Engineer: The target is an ABM domain-containing protein from Sphingobacteriaceae, possibly just one domain of it. The site lies where its strands meet neighbouring helices.

Target sequence: MKTVKVTYTVQPSFVEQNKVNVATFINDLKKLNNPNLRYGAFLKEDGKTFVHISSFKNEDVQKVLFELPSFIEFQKQRDNSGLELEPQIETLDHIATTAPTLD

Starting minibinder, 90 residues: SVESLISMAEFLERKIEKNPSPDDEVAREALRLLRRFKAVARRNKGRPDPRREELENPVENELYFLLFGGIKERAIRRLIRQLERFLEAQ

The predicted pose of the binder on its target:
Amino acid sequence: MKTVKVTYTVQPSFVEQNKVNVATFINDLKKLNNPNLRYGAFLKEDGKTFVHISSFKNEDVQKVLFELPSFIEFQKQRDNSGLELEPQIETLDHIATTAPTLD
Amino acid sequence: SVESLISMAEFLERKIEKNPSPDDEVAREALRLLRRFKAVARRNKGRPDPRREELENPVENELYFLLFGGIKERAIRRLIRQLERFLEAQ
């Protein structure tokens, strides 16, 4: 299992649209109900820096995410929005978790 | 795993092909090296080698950076550097 943390800062004018885009692809992931993919999205106190934390069991799960049309659209809009800070990616080894993120 | 690295490389190749910006020359070089990376990974599947794995980790990190962070010329150039280091050691 591999865990990925993504941190990026959007322009204030794009914050609400980014929330909508994130909620959309996460809802699509919920519909797929894949227990081998976990995805959580969070907003820092500044109101414009997003943190995504995701975990993948294997390459089949990676395909599910990267082929998801709403995830592709989210990335397209984020990357075309004029980011204040480009995404920073950290890979983490999973130790343990108690429960998935709240719905 | 080697399968995960191959899968990520394949996804990145498709992503680069759909978005040929940044520089065409940089994109072509990345695609060339990704194909070689996959060939080496397939050849060595099931043959653990700590030295090879040590050089695979920076490649994996750049693959994640590009797949989650978007196609940017600086990130592609970093990937090229890590692929060259990996392939040179083979």
């Amino acid at each position: 299992m591999k865990t990925v943390k993504v941190t990026y800062t959007v322009q204030p004018s794009f914050v609400e649209q980014n929330k909508v885009n994130v909620a959309t692809f996460i809802n699509d992931l919920k519909k797929l109900n894949n227990p081998n993919l976990r995805y959580g999205a969070f907003l820092k106190e500044d109101g414009k820096t997003f943190v995504h934390i995701s975990s993948f069991k294997n390459e089949d799960v990676q395909k599910v995410l990267f082929e998801l049309p709403s995830f592709i659209e989210f990335q397209k809009q984020r990357d075309n929005s004029g980011l204040e800070l480009e995404p920073q990616i950290e890979t983490l080894d999973h130790i343990a978790t108690t429960a998935p993120t709240l719905d | 795993s080697v399968e995960s690295l191959i899968s990520m490389a394949e996804f990145l190749e498709r992503k680069i092909e759909k978005n040929p910006s940044p520089d065409d020359e940089v994109a072509r070089e990345a695609l060339r090296l990704l194909r070689r990376f996959k060939a080496v990974a397939r050849r060595n599947k099931g043959r653990p080698d700590p030295r090879r794995e040590e050089l695979e980790n920076p490649v994996e990190n750049e693959l994640y950076f590009l797949l989650f962070g978007g196609i940017k010329e600086r990130a592609i150039r970093r990937l090229i550097r890590q692929l060259e280091r990996f392939l040179e050691a083979q």

Analyst: The structures and every shift in binding discussed here come from computation, with nothing measured.

Engineer: The first candidate is F68H, in binder helix 3. F68 sits against target V4, V6, F56, L65, F66 and F71. What happens?

Analyst: Predicted binding is weaker, so the starting design remains the current lead. Histidine hydrogen-bonds to target Q62 but loses V6, L65 and F71. A smaller, polar ring probably suits this hydrophobic pocket poorly.

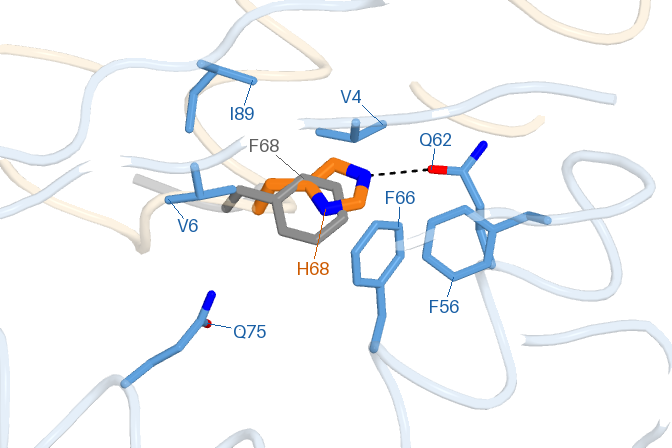
Binder F68H near target V4, F56 and F66, with the old side chain gray, the new one orange and target residues blue. The close-ups each come from a single predicted structure, whose polar contacts are dashed; only those that persist from model to model count as bonds in the text.

Engineer: What about S4M, in helix 1? The serine hydrogen-bonds to target Q62.

Analyst: The modelled interface improves, making this the current lead. Methionine lies along target N58, E59 and Q62, and binder K72 gains a salt bridge to target E86. The broader packing seems to outweigh the lost hydrogen bond.

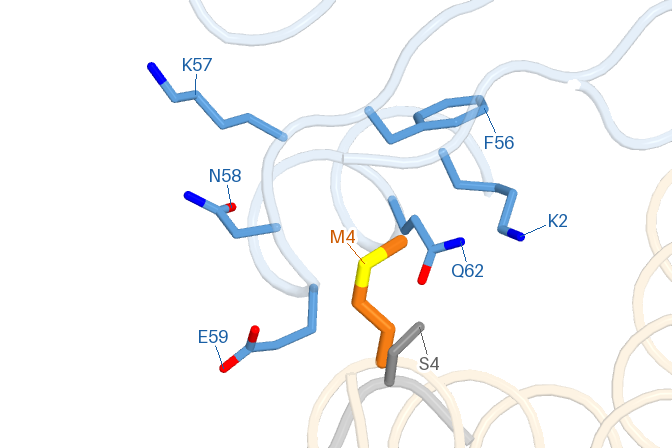
Binder S4M near target N58, E59 and Q62.

Engineer: And M4R, replacing that methionine against target N58, E59 and Q62?

Analyst: The predicted effect is negative, so methionine stays. Arginine still reaches target E59 but comes close to K2, where like charges probably repel.

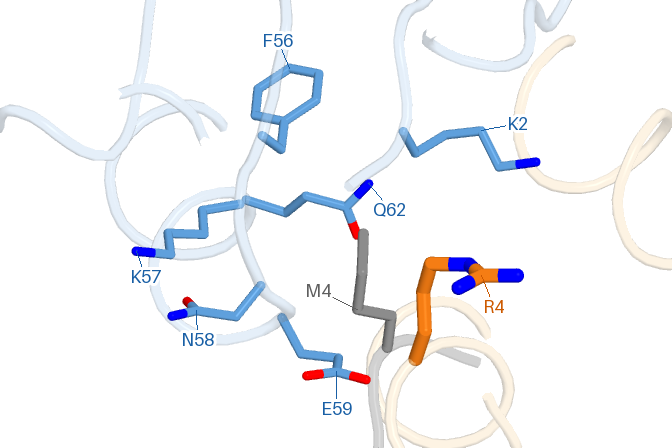
Binder M4R near target K2 and E59.

Engineer: In helix 3, N61 now only grazes target T91. How does N61Q fare?

Analyst: Predicted binding is about the same, and the swap is not kept. Glutamine packs against T91 and hydrogen-bonds to it, perhaps gaining little over bonding with water.

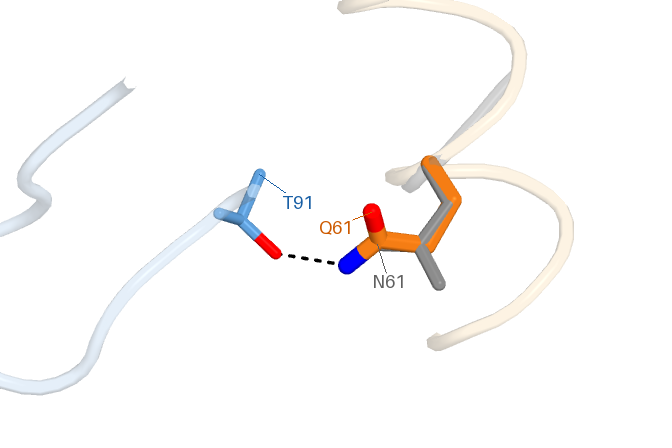
Binder N61Q near target T91.

Engineer: E60, also in helix 3, forms a salt bridge with target K2. What does E60Y do?

Analyst: The modelled interface deteriorates sharply, so E60 stays. This candidate cannot be placed reliably on the target, leaving its contacts unknown. Losing the charge pair is a plausible cause.

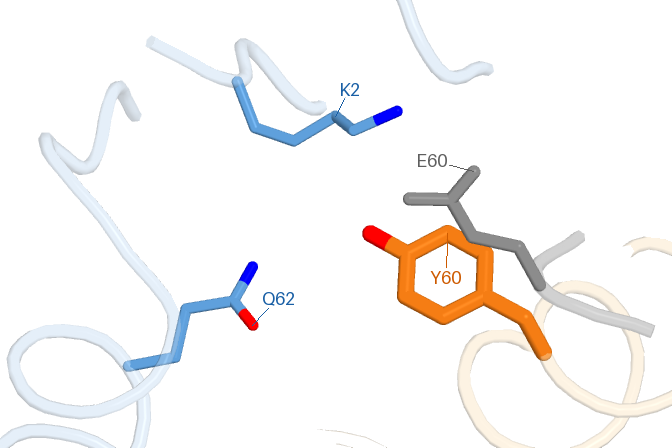
Binder E60Y near target K2 and Q62.

Engineer: S7 in helix 1 rests against target E59. What about S7K?

Analyst: It is predicted to be harmful and is dropped. Lysine touches E59 without forming a salt bridge, while binder M4 loses target N58 and binder F68 loses target F71. The longer side chain may disturb the surrounding fit.

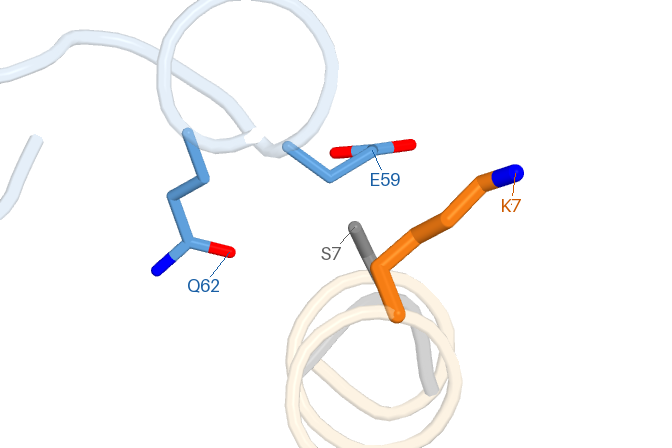
Binder S7K near target E59 and Q62.

Engineer: Suppose M4I comes with E60D. M4 covers target N58, E59 and Q62, and E60 pairs with target K2.

Analyst: Predicted binding is weaker, and neither is kept. Aspartate preserves the salt bridge, whereas isoleucine hardly reaches E59. Lost packing at position 4 is a likely cause, though the swaps are not separated.

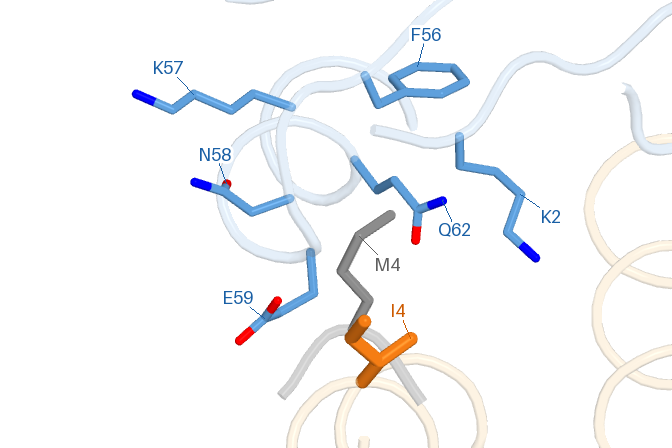
Binder M4I near target N58, E59 and Q62.

Engineer: F65 in helix 3 leans on target I89. How does F65Y compare?

Analyst: The swap is predicted to be harmless but offers no advantage, so F65 stays. Tyrosine keeps I89 and adds packing and a hydrogen bond with target Q88, apparently for little net gain.

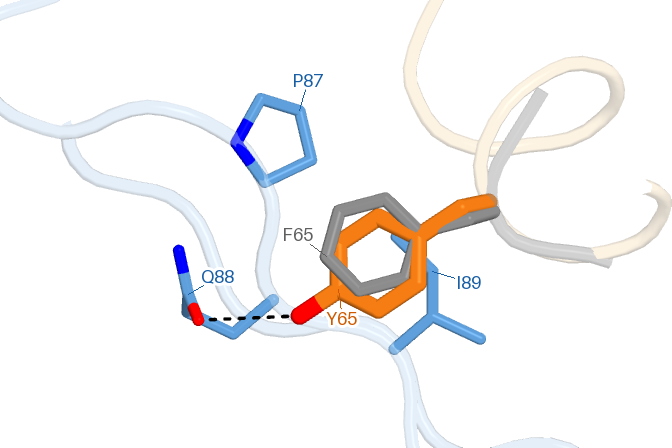
Binder F65Y near target Q88 and I89.

Engineer: Take N61L with G69M, both in helix 3. N61 grazes target T91, and G69 only skims target R78, D79, P87 and I89.

Analyst: The predicted effect is positive, and both enter the current lead. Leucine meets target I89, methionine lies against R78, P87 and I89, and binder F65 gains target P87. Covering this nonpolar patch probably helps, but this candidate cannot apportion the credit.

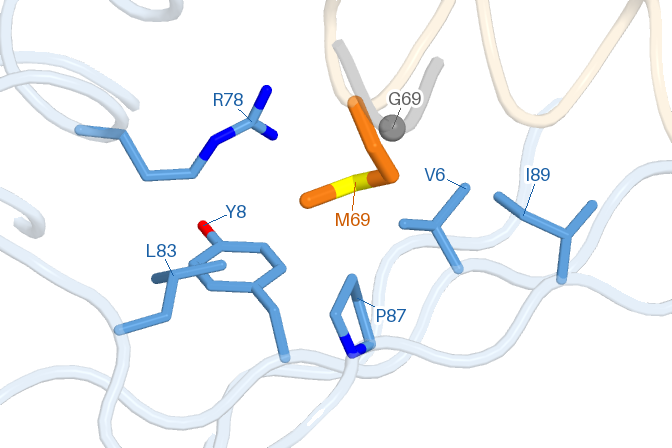
Binder G69M near target R78, P87 and I89.

Engineer: What of E3V with L61K? E3, in helix 1, touches target E59, and L61 touches target I89.

Analyst: Predicted binding is much weaker, so both are discarded. Each new side chain scarcely reaches its predecessor's partner. Binder R14 also loses a salt bridge to target E67 and sits near the like-charged target K63. Lost packing and poorer charge pairing may both contribute.

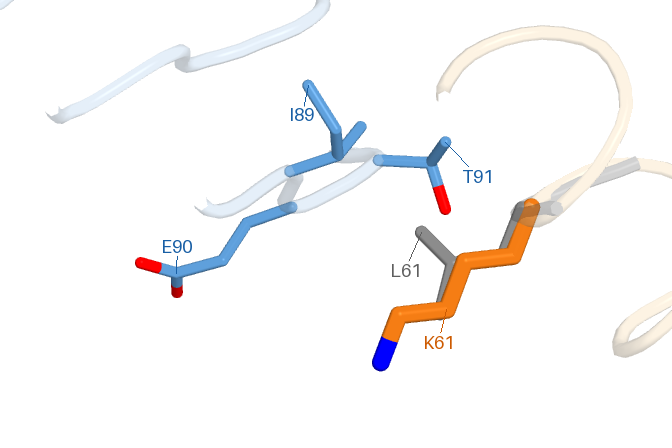
Binder L61K near target I89 and T91.

Engineer: E84, in helix 4, has no lasting contact with the target. Does E84R matter?

Analyst: The modelled interface deteriorates, and E84 stays. Arginine makes no lasting contact either, yet the bridge from binder R14 to target E67 disappears. The effect may be indirect; the contacts do not show how.

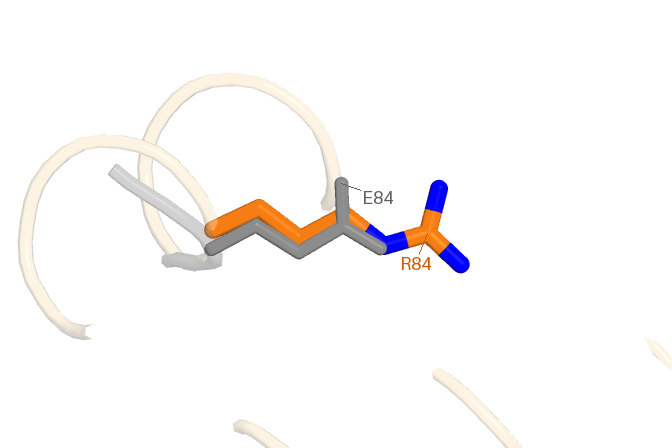
Binder E84R, with no target residue close enough to draw.

Engineer: And E3D, shortening the side chain that touches target E59?

Analyst: That is predicted to be harmful and is set aside. Aspartate holds its negative charge close to E59, which suggests repulsion.

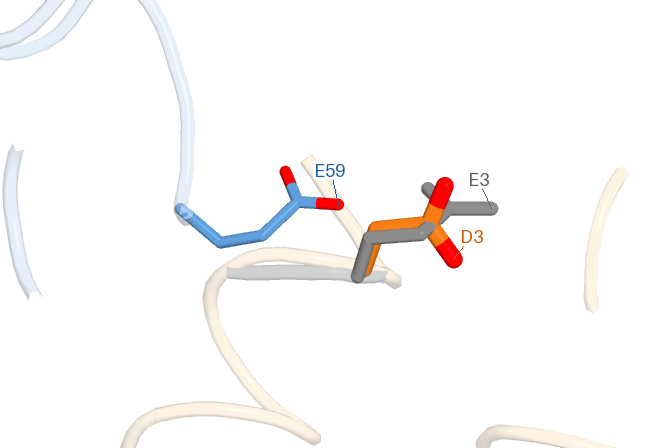
Binder E3D near target E59.

Engineer: Another candidate combines E3R, F11I and F86Y. In helix 1, E3 touches target E59 and F11 touches target F66 and E67. F86, in helix 4, has no stable target partner.

Analyst: Predicted binding is stronger, and all three join the current lead. Arginine packs against target E59, isoleucine meets K63 and F66, and the tyrosine stays out of the interface. Binder K15 gains a hydrogen bond to the backbone of target F66, although binder R14 nears target K63. A positive charge beside E59 plausibly helps, but no swap is isolated.

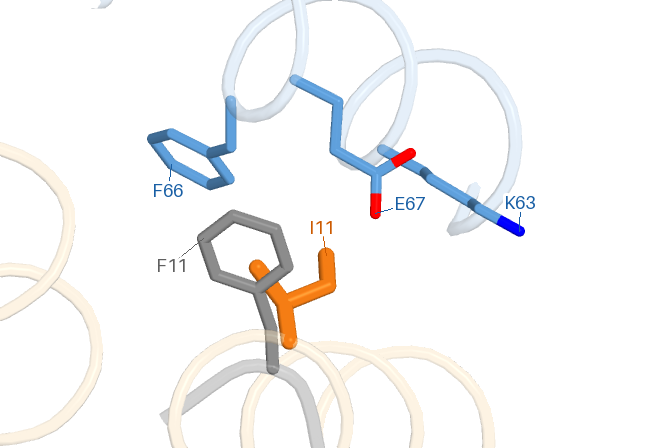
Binder F11I near target K63, F66 and E67.

Engineer: M69 now contacts target Y8, R78, P87 and I89. What happens on reverting it with M69G?

Analyst: The predicted effect is roughly neutral, and the current lead keeps methionine. Glycine only brushes the patch, and binder L61 and F65 lose target I89 and P87 respectively. Despite its contacts, M69 appears dispensable here, hinting that N61L mattered more in the earlier pair.

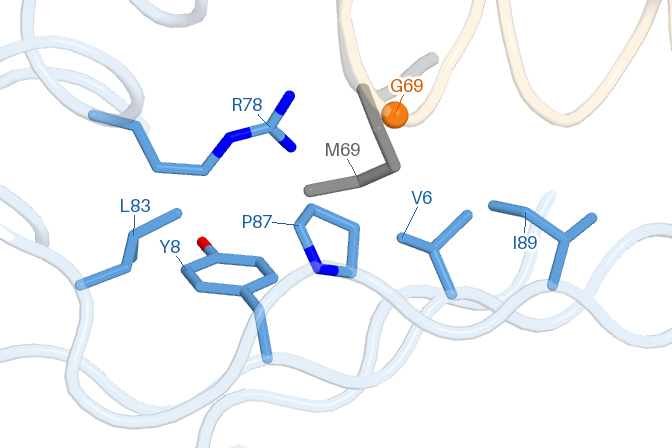
Binder M69G near target Y8, R78, P87 and I89.

Engineer: How about E88A, in helix 4? That glutamate has no persistent target contact.

Analyst: Predicted binding is essentially unchanged, and the swap is not adopted. Alanine also stays clear of the target, which probably explains it.

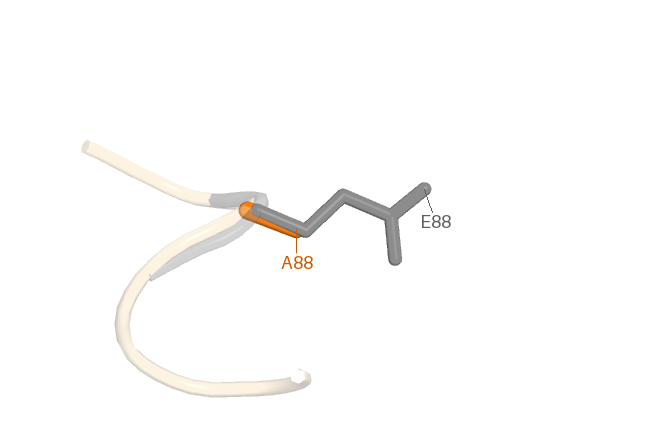
Binder E88A, with no target residue close enough to draw.

Engineer: Consider Y64M with F68L. Y64, in helix 3, lies against target V4, F66 and T91 and hydrogen-bonds to Q62. F68 fills the hydrophobic pocket.

Analyst: The modelled interface deteriorates greatly, so both aromatics stay. Methionine touches target V4 and I89 but lacks the hydrogen bond. Leucine keeps V4, V6 and F66 while losing F56, L65, F71 and I89. Together they probably underfill the site.

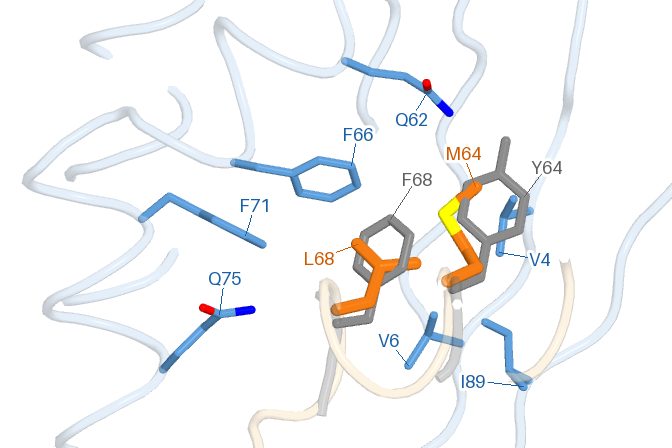
Binder Y64M and F68L near target V4, V6, Q62 and F66.

Engineer: What about K15H with E62A? K15 bonds to the backbone of target F66, while binder E62, in helix 3, has no regular target partner.

Analyst: The predicted effect is negative, and neither carries forward. Histidine hardly reaches F66, and alanine finds no partner. The lost hydrogen bond may be responsible, though E62A could contribute.

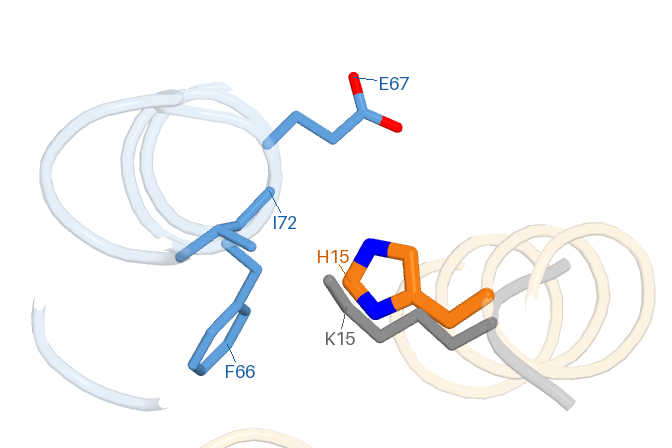
Binder K15H near target F66, E67 and I72.

Engineer: And M4A with S7Y? M4 now spans target K2, N58, E59 and Q62, and S7 touches E59.

Analyst: The pair is predicted to be very harmful and is rejected. No trustworthy bound arrangement emerges. Alanine may give up packing while tyrosine crowds E59, but that is conjecture.

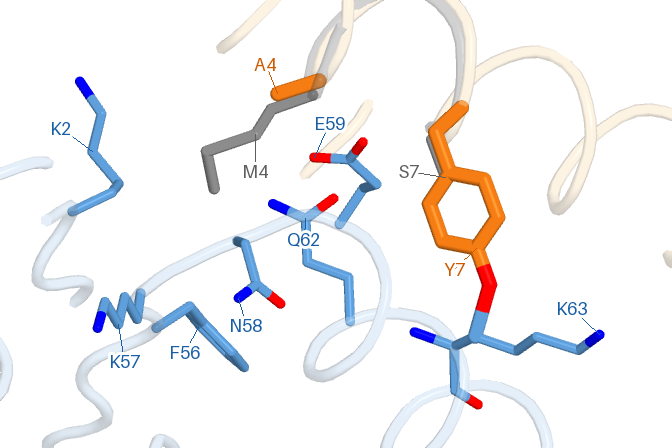
Binder M4A and S7Y near target K2, N58, E59 and Q62.

Engineer: How do R3Q, L67Q and M69I fare together? R3 touches target E59, and M69 touches target Y8, R78, P87 and I89. L67, in helix 3, rests on target F66 and hydrogen-bonds through its backbone to Q75.

Analyst: Predicted binding is far weaker, so the current lead stands. The binder's placement is too uncertain to read contacts from. Putting a polar side chain against F66 could be costly, but the swaps cannot be separated.

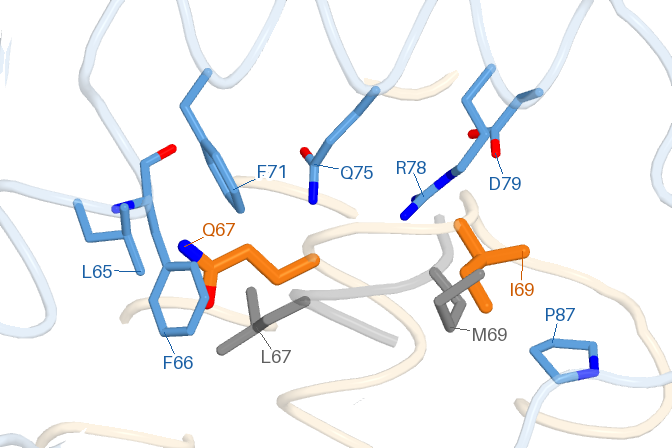
Binder M69I and L67Q, laid onto the earlier design's pose, near target F66, Q75, R78 and P87.

Engineer: Which design comes out best overall?

Analyst: The one carrying E3R, S4M, F11I, N61L, G69M and F86Y. Its predicted binding is much stronger than the starting design's, and its interface is modelled with confidence.

Final sequence: SVRMLISMAEILERKIEKNPSPDDEVAREALRLLRRFKAVARRNKGRPDPRREELENPVELELYFLLFMGIKERAIRRLIRQLERYLEAQ

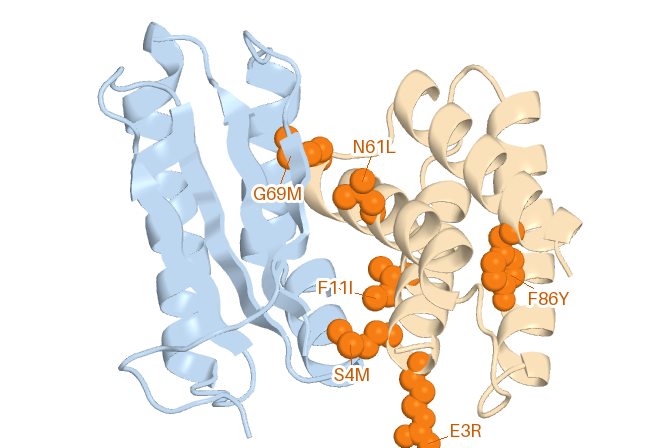
The final complex, with the target pale blue, the binder pale orange and side chains that differ from the start as orange spheres.

Engineer: So what does this target want from a binder?

Analyst: The predictions favor an aromatic core on helix 3. Binder F68 fills the pocket around target V4, V6, F56 and F66, while binder Y64 packs alongside and bonds to target Q62. Nonpolar neighbours extend that core, with binder L67 on target F66 and binder L61 and F65 on target I89. Position 65 also tolerates tyrosine, and position 69 takes methionine or glycine.

On helix 1, they favor methionine at position 4 and a small serine at 7, with R3 and I11 supported only as part of a combination. Around the edge, the preferred design pairs binder E60 with target K2, binder R14 with target E67, and binder K15 with the backbone of target F66.

They disfavor smaller or more polar replacements in the aromatic core, tyrosine in place of the acid at 60, arginine at 4 beside target K2, lysine at 7, and aspartate at 3 beside target E59.